# Nanobody variants against a sulfurtransferase TusE homolog

The target was a sulfurtransferase TusE homolog with this sequence: MTMEAVIANRPVEVNEQGYLLDMNQWDKEIARGIALEEGIELTDRHFEVLNYLRKEQESGTALSIRRVGKSGVVDIKEFYALFPEGPLKKASRIAGIPKPASCI

The starting nanobody, numbered sequentially rather than by an antibody scheme, was: QLQLVESGGGLVQAGGSLRLSCTASGRAFSMGWFRQGPGKEREFVARIFWNGVVTYYADSVKGRFTISRDNAKNTLYLQMNSLKSEDTAVYYCAAVLGPAFGPLAPIDSWGKGTRVTVSS

All structures here were computed, so every effect on binding is a prediction and not a measurement.

## Phe29Tyr

This swap added a hydroxyl to binder Phe29, whose ring lay against Glu37 in a helix of the target. Computed binding was essentially unchanged, and the starting design was retained. The tyrosine hydrogen-bonded to the backbone of target Leu36 and Glu37, while binder Phe101 lost its contact with Glu37. The two effects may have cancelled.

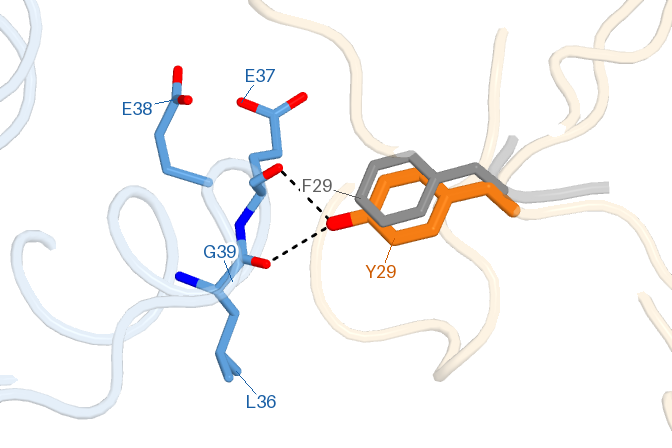
Phe29Tyr is shown with the old side chain in gray, the new one in orange, and target Leu36, Glu37, Glu38 and Gly39 in blue. Only one of the repeated predictions is pictured each time, with dashes for its possible hydrogen bonds; the description keeps to bonds found in a majority of the models.

## Phe101Tyr

Binder Phe101, which rested against target Glu37, Glu38 and Arg93, became tyrosine. Predicted affinity stayed about level, and the swap was not kept. The new ring still met both glutamates but no longer Arg93, and its hydroxyl apparently found no useful partner.

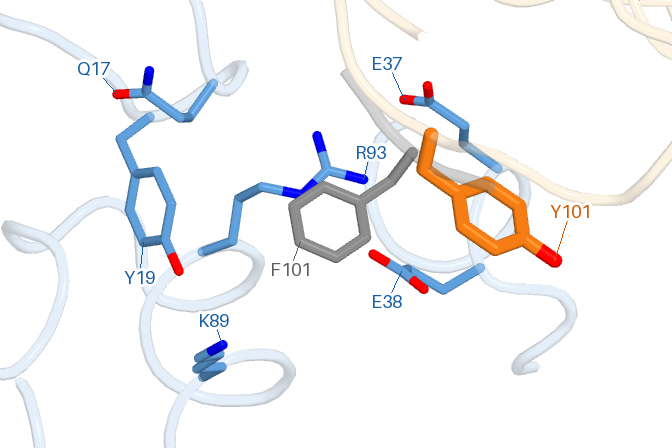
Phe101Tyr is shown with target residues including Glu37, Glu38 and Arg93.

## Pro103Arg

Arginine replaced binder Pro103, which sat against target Met3 and the loop residues Glu16 and Gln17. The result was a large predicted loss. The mutant could not be placed reliably on the target, so its contacts were unknown. A compact, rigid ring probably suited this site better than a long charged chain, even with a glutamate nearby.

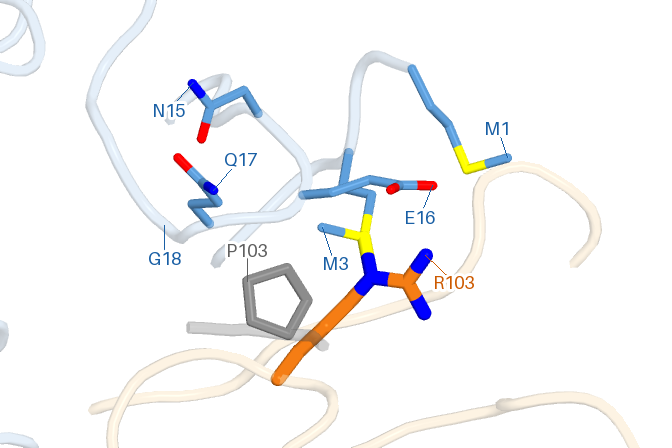
Pro103Arg appears with target residues including Met3, Glu16 and Gln17.

## Phe49Tyr + Tyr56Phe

This mutant added a hydroxyl to binder Phe49, which touched target Glu37, and removed one from binder Tyr56, which contacted target Ala5, Val14 and Glu37 and hydrogen-bonded to Glu37 and Arg93. Computed binding went down. No dependable model of the complex emerged. Losing the hydrogen bonds of Tyr56 was a plausible cause, but neither swap was tested alone.

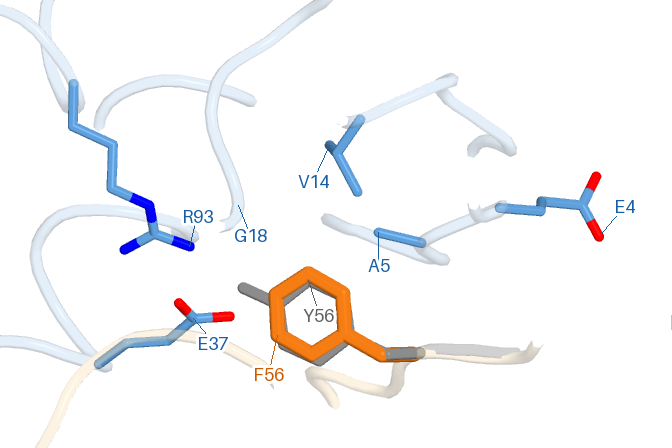
The Tyr56Phe swap is shown with target residues including Ala5, Val14, Glu37 and Arg93.

## Tyr56Lys

Binder Tyr56, which linked the target's strand residues Ala5 and Val14 with its helical Glu37 and Arg93, was changed to lysine. Predicted affinity was far lower, and the binding arrangement became uncertain. Lysine could in principle pair with Glu37, but it lacked the ring's broad nonpolar face and may have been repelled by Arg93.

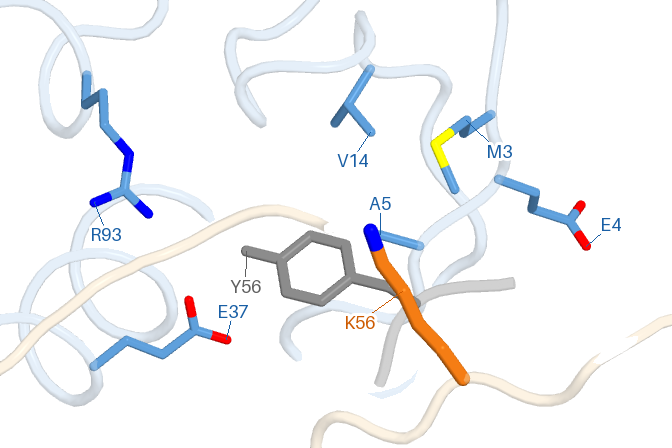
Tyr56Lys is drawn with target residues including Ala5, Val14, Glu37 and Arg93.

## Pro99Arg

Binder Pro99, which had no consistent contact with the target, was swapped for arginine. Computed binding went up, and this mutant became the best design so far. Arg99 only grazed target Glu37, Glu38 and Gly39, where the helix gave way to a loop. Such light contact explained little by itself, but a positive charge could have been attracted to this acidic helix end without close packing.

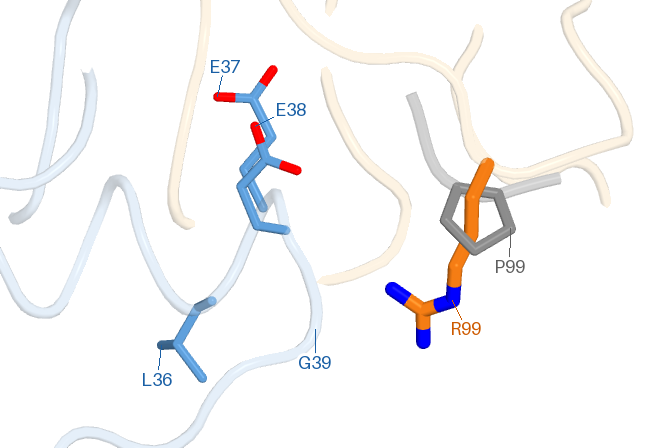
Pro99Arg is shown with target Leu36, Glu37, Glu38 and Gly39.

## Gly102His

In the design carrying Arg99, histidine replaced binder Gly102, whose backbone hydrogen-bonded to target Glu37. A predicted loss followed, so glycine stayed. His102 leaned on target Gln17, and the bond to Glu37 disappeared. Elsewhere, binder Pro103 reached target Gly18, while binder Asp59 met target Thr2 and approached the like-charged Glu13. Making room for a side chain probably shifted the binder at the cost of a useful hydrogen bond.

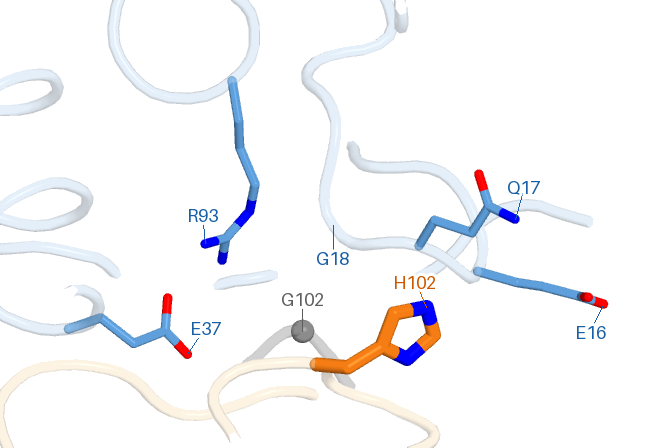
Gly102His appears with target Glu16, Gln17, Gly18, Glu37 and Arg93.

## Val54Thr

Binder Val54, which touched target Ile7 in the best design so far, became threonine. Computed binding went down sharply, and the model gave no trustworthy placement. Threonine has nearly the shape of valine but carries a hydroxyl in place of a methyl group, so the likely problem was polarity at a hydrophobic contact.

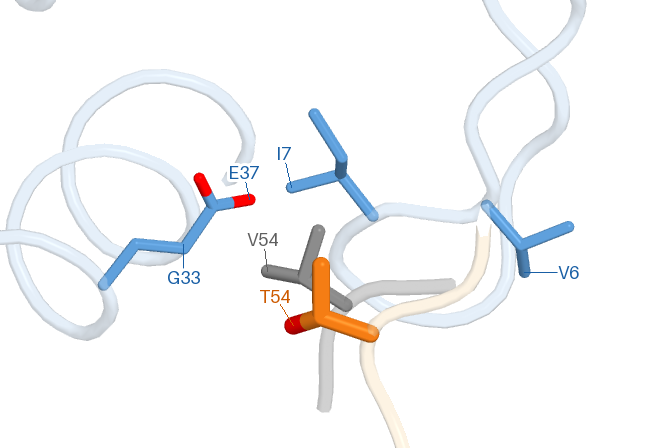
Val54Thr is shown with target Val6, Ile7, Gly33 and Glu37.

## Leu104Lys

Lysine was introduced at binder Leu104, which lay against target Met3 and Glu16. Predicted affinity was much lower, with the complex too uncertain for contacts to be assigned. The branched nonpolar surface that leucine offered Met3 presumably mattered more than any charge pairing with Glu16.

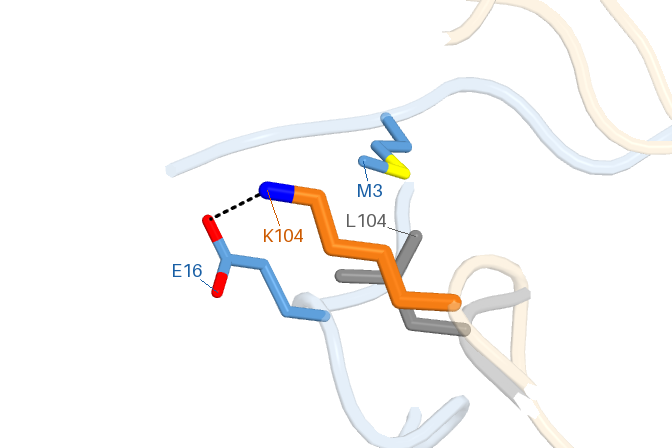
Leu104Lys is drawn with target Met3 and Glu16.

## Val54Ile

Binder Val54, in contact with target Ile7, was lengthened by one carbon to isoleucine. This brought a predicted gain, and Ile54 joined Arg99 in the best design so far. The isoleucine kept Ile7 and also reached Gly33, Ile34 and Glu37 on the target helix. Binder Val53 came against target Gly33, and binder Arg99 hydrogen-bonded to the backbone of Glu37. Together with the threonine result, this suggested a hydrophobic space between strand and helix that valine had only partly filled.

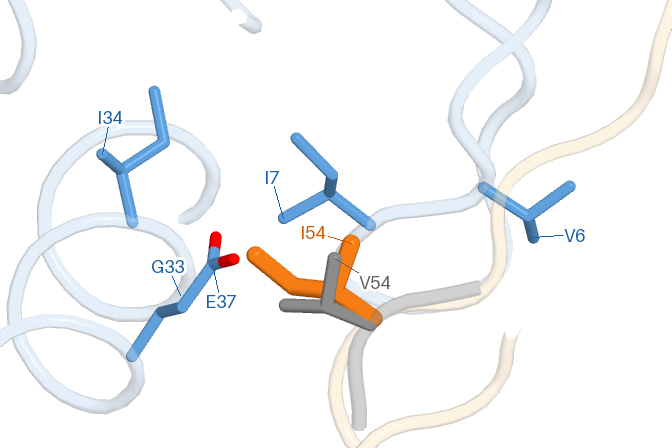
Val54Ile is shown with target Val6, Ile7, Gly33, Ile34 and Glu37.

## Val53Leu + Thr55Leu

Leucines replaced binder Val53, which touched target Gly33 and Leu36, and binder Thr55, whose backbone hydrogen-bonded to that of target Val6. Predicted affinity was lower, and both swaps were dropped. Leu53 only brushed target Val6, Ile7, Ala8 and Leu36. Leu55 kept the backbone bond and rested on Val6, and binder Lys62 formed a salt bridge with target Glu13. Looser helix contact, or the removal of β-branched residues that favor an extended backbone, may have outweighed these additions, although the swaps could not be judged separately.

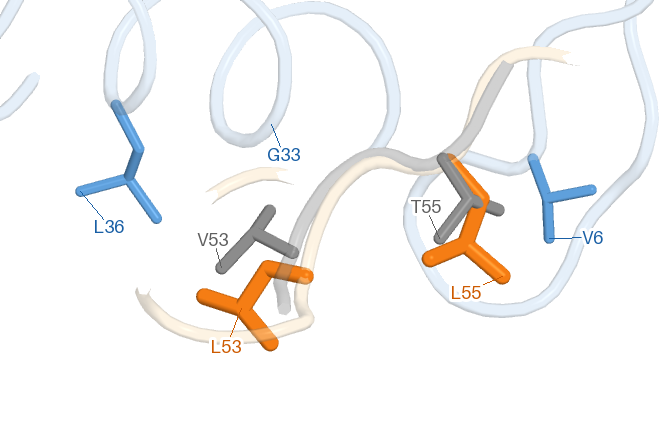
Val53Leu + Thr55Leu appears with target Val6, Gly33 and Leu36.

## Asn51Leu

Binder Asn51, in marginal contact with target Leu36, was changed to leucine. Computed binding held roughly steady, so asparagine remained. Leu51 settled against target Leu36 and Glu37, the backbones of binder residues 51 to 53 found new hydrogen bonds, with Leu51, Trp50 and Gly52 reaching Glu37 and Val53 reaching the backbone of target Ala8. In exchange, binder Val53 left Leu36, Ile54 left Gly33, and Tyr56 lost its bond to target Arg93. The interface seemed to have traded one set of contacts for another of similar worth.

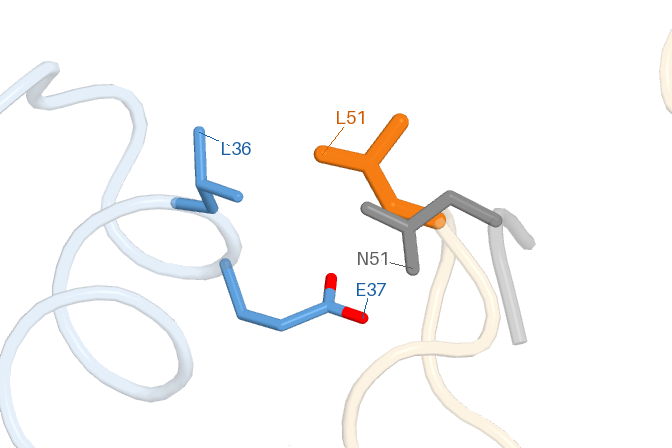
Asn51Leu is shown with target Leu36 and Glu37.

## Arg99Tyr + Pro103Lys

Tyrosine replaced binder Arg99, which hydrogen-bonded to the backbone of target Glu37 and Glu38, and lysine replaced binder Pro103, which contacted target Met3, Glu16 and Gln17. The predicted loss was large, and no reliable bound arrangement was obtained. The result resembled Pro103Arg, consistent with a poor fit for long cationic chains at 103, but removing Arg99 may also have contributed.

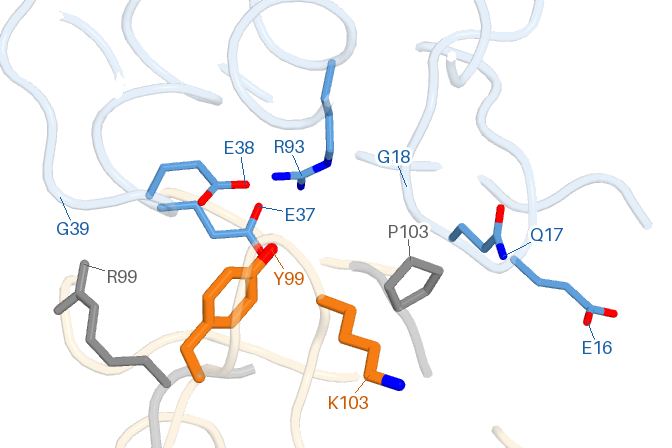
Arg99Tyr + Pro103Lys is laid onto the earlier design's pose, with target residues including Glu16, Gln17, Glu37 and Glu38.

## Arg99Thr

Binder Arg99, with its bonds to the target backbone at Glu37 and Glu38, was swapped on its own for threonine. Computed binding went down, and arginine was retained. Like the original proline, Thr99 made no lasting contact with the target. This supported the inference that the position needed reach, positive charge or both.

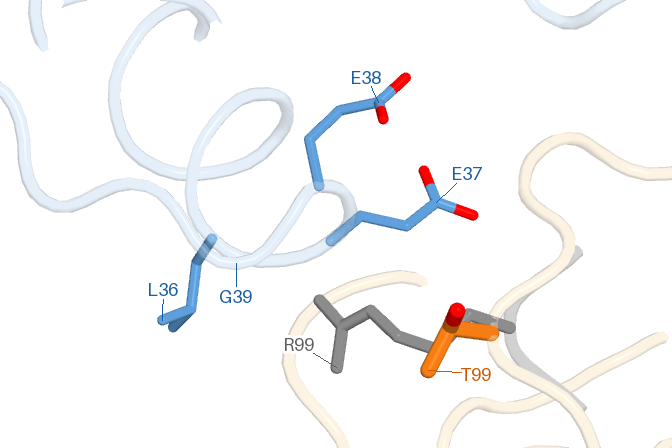
Arg99Thr is drawn with target Leu36, Glu37, Glu38 and Gly39.

## Phe101His

Histidine took the place of binder Phe101, which now lay against target Glu37 and Glu38. There was no appreciable change in predicted affinity, and the swap was not carried forward. His101 kept both contacts and hydrogen-bonded to Glu38 and to the backbone of Glu37. Binder Lys62 gained a salt bridge with target Glu13, but binder Arg99 lost its bond to the Glu37 backbone. Histidine may have partly taken over a partner that arginine already served.

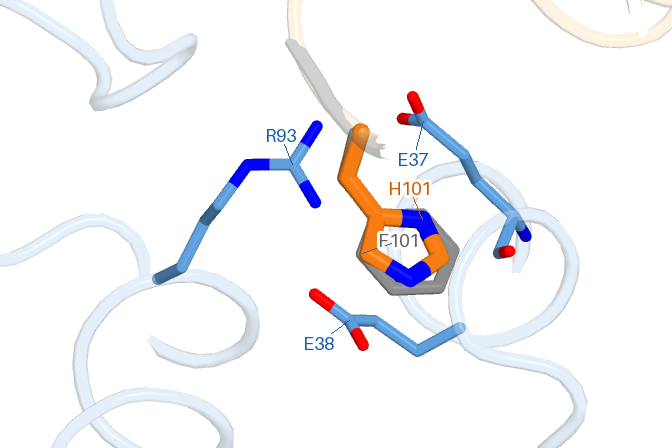
Phe101His is shown with target Glu37, Glu38 and Arg93.

## Tyr56Pro

Binder Tyr56, still touching target Ala5 and Val14 and hydrogen-bonded to Glu37 and Arg93, became proline. Computed binding fell steeply, leaving the nanobody without a well-defined position on the target. Proline removed both the aromatic ring and the hydroxyl. It may also have distorted the strand whose neighboring residues, binder Thr55 and Tyr57, paired with the target backbone.

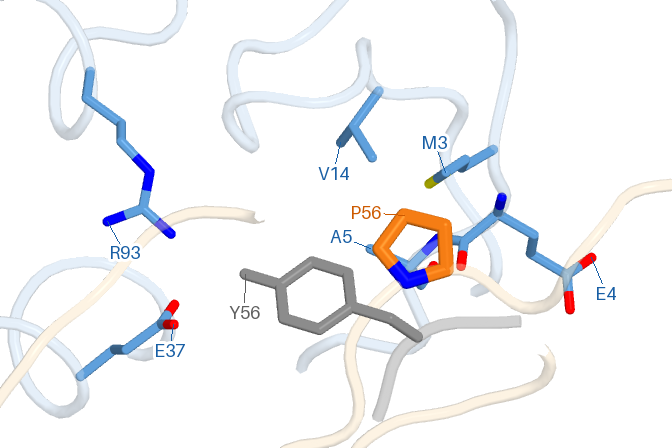
Tyr56Pro is laid onto the earlier design's pose, with target residues including Ala5, Val14, Glu37 and Arg93.

## Phe101Arg

Arginine was placed at binder Phe101, beside target Glu37 and Glu38. Predicted affinity was about the same, and the best design so far stood. Arg101 lay against both glutamates without forming a salt bridge. Binder Pro103 gained contact with target Gly18, while Arg99 again lost its bond to the Glu37 backbone. An aromatic ring thus seemed dispensable here, and added charge brought no evident benefit.

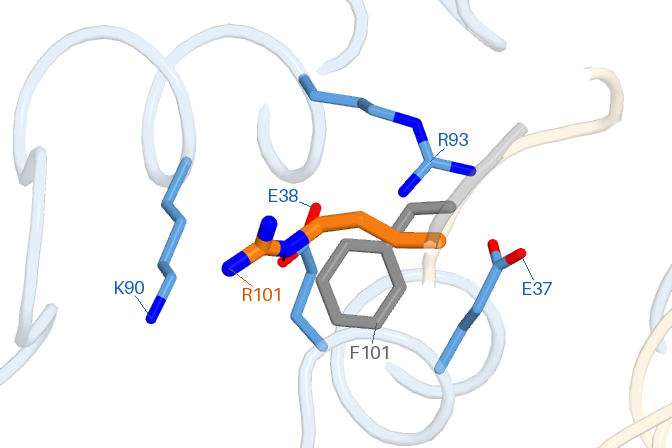
Phe101Arg appears with target Glu37, Glu38, Lys90 and Arg93.

## Val53Gly + Phe101Pro

Glycine replaced binder Val53, which contacted target Gly33 and Leu36, and proline replaced binder Phe101, which contacted target Glu37 and Glu38. The pair gave a large predicted gain and was kept. Gly53 only skimmed target Val6, Ile7 and Ala8, whereas Pro101 stayed against both glutamates. Binder Lys62 formed a salt bridge with target Glu13, Arg99 came to rest on target Glu38, and Pro103 reached target Gly18.

These contacts did not readily explain the size of the change, since those with Glu13 and Gly18 had also appeared in mutants without a predicted gain. Proline may have stiffened its loop, and glycine may have eased a turn, but neither swap could be credited alone.

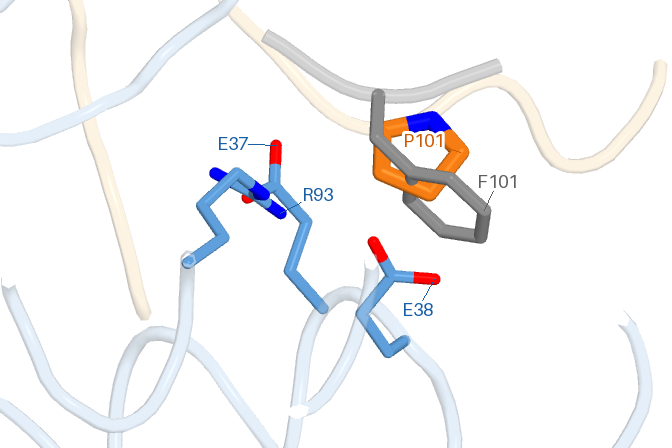
The Phe101Pro swap is shown with target Glu37, Glu38 and Arg93.

## Val53Gly + Val54Ile + Pro99Arg + Phe101Pro

The best design overall combined these four swaps. Its predicted affinity was far higher than that of the starting nanobody, and its interface was modeled with confidence.

Its sequence was: QLQLVESGGGLVQAGGSLRLSCTASGRAFSMGWFRQGPGKEREFVARIFWNGGITYYADSVKGRFTISRDNAKNTLYLQMNSLKSEDTAVYYCAAVLGRAPGPLAPIDSWGKGTRVTVSS

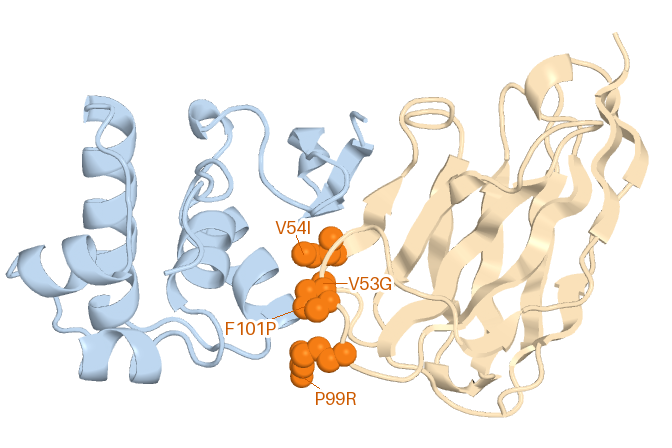
The whole final complex is shown with the target in pale blue, the binder in pale orange, and side chains that differ from the start as orange spheres.

The predictions favored a binder that engaged both the target's N-terminal strand and the acidic end of the helix bearing Glu37. On the strand, binder Thr55 and Tyr57 paired backbone to backbone with target Val6 and Glu4, supported by binder Phe44 against Met3 and Lys62 paired with Glu13. Between strand and helix, the models preferred hydrophobic isoleucine at binder position 54 and tyrosine at 56, which covered target Ala5 and Val14 and hydrogen-bonded to Glu37.

At the helix end, where binder Phe49 also met Glu37, they favored a long, positive arginine at 99 and a glycine at 102 that offered its backbone. Nonpolar Pro103 and Leu104 suited the patch around target Met3 and Glu16. Binder position 101 tolerated varied side chains, and proline there combined with glycine at 53 gave the highest predicted affinity.

The predictions argued against a polar residue at 54, paired leucines at 53 and 55, replacing Tyr56, a short neutral residue at 99, and bulk at 102. Despite the many glutamates on this surface, added positive charge raised computed binding only at 99, where it displaced no existing contact, and lowered it sharply in place of the packed side chains at 56, 103 and 104.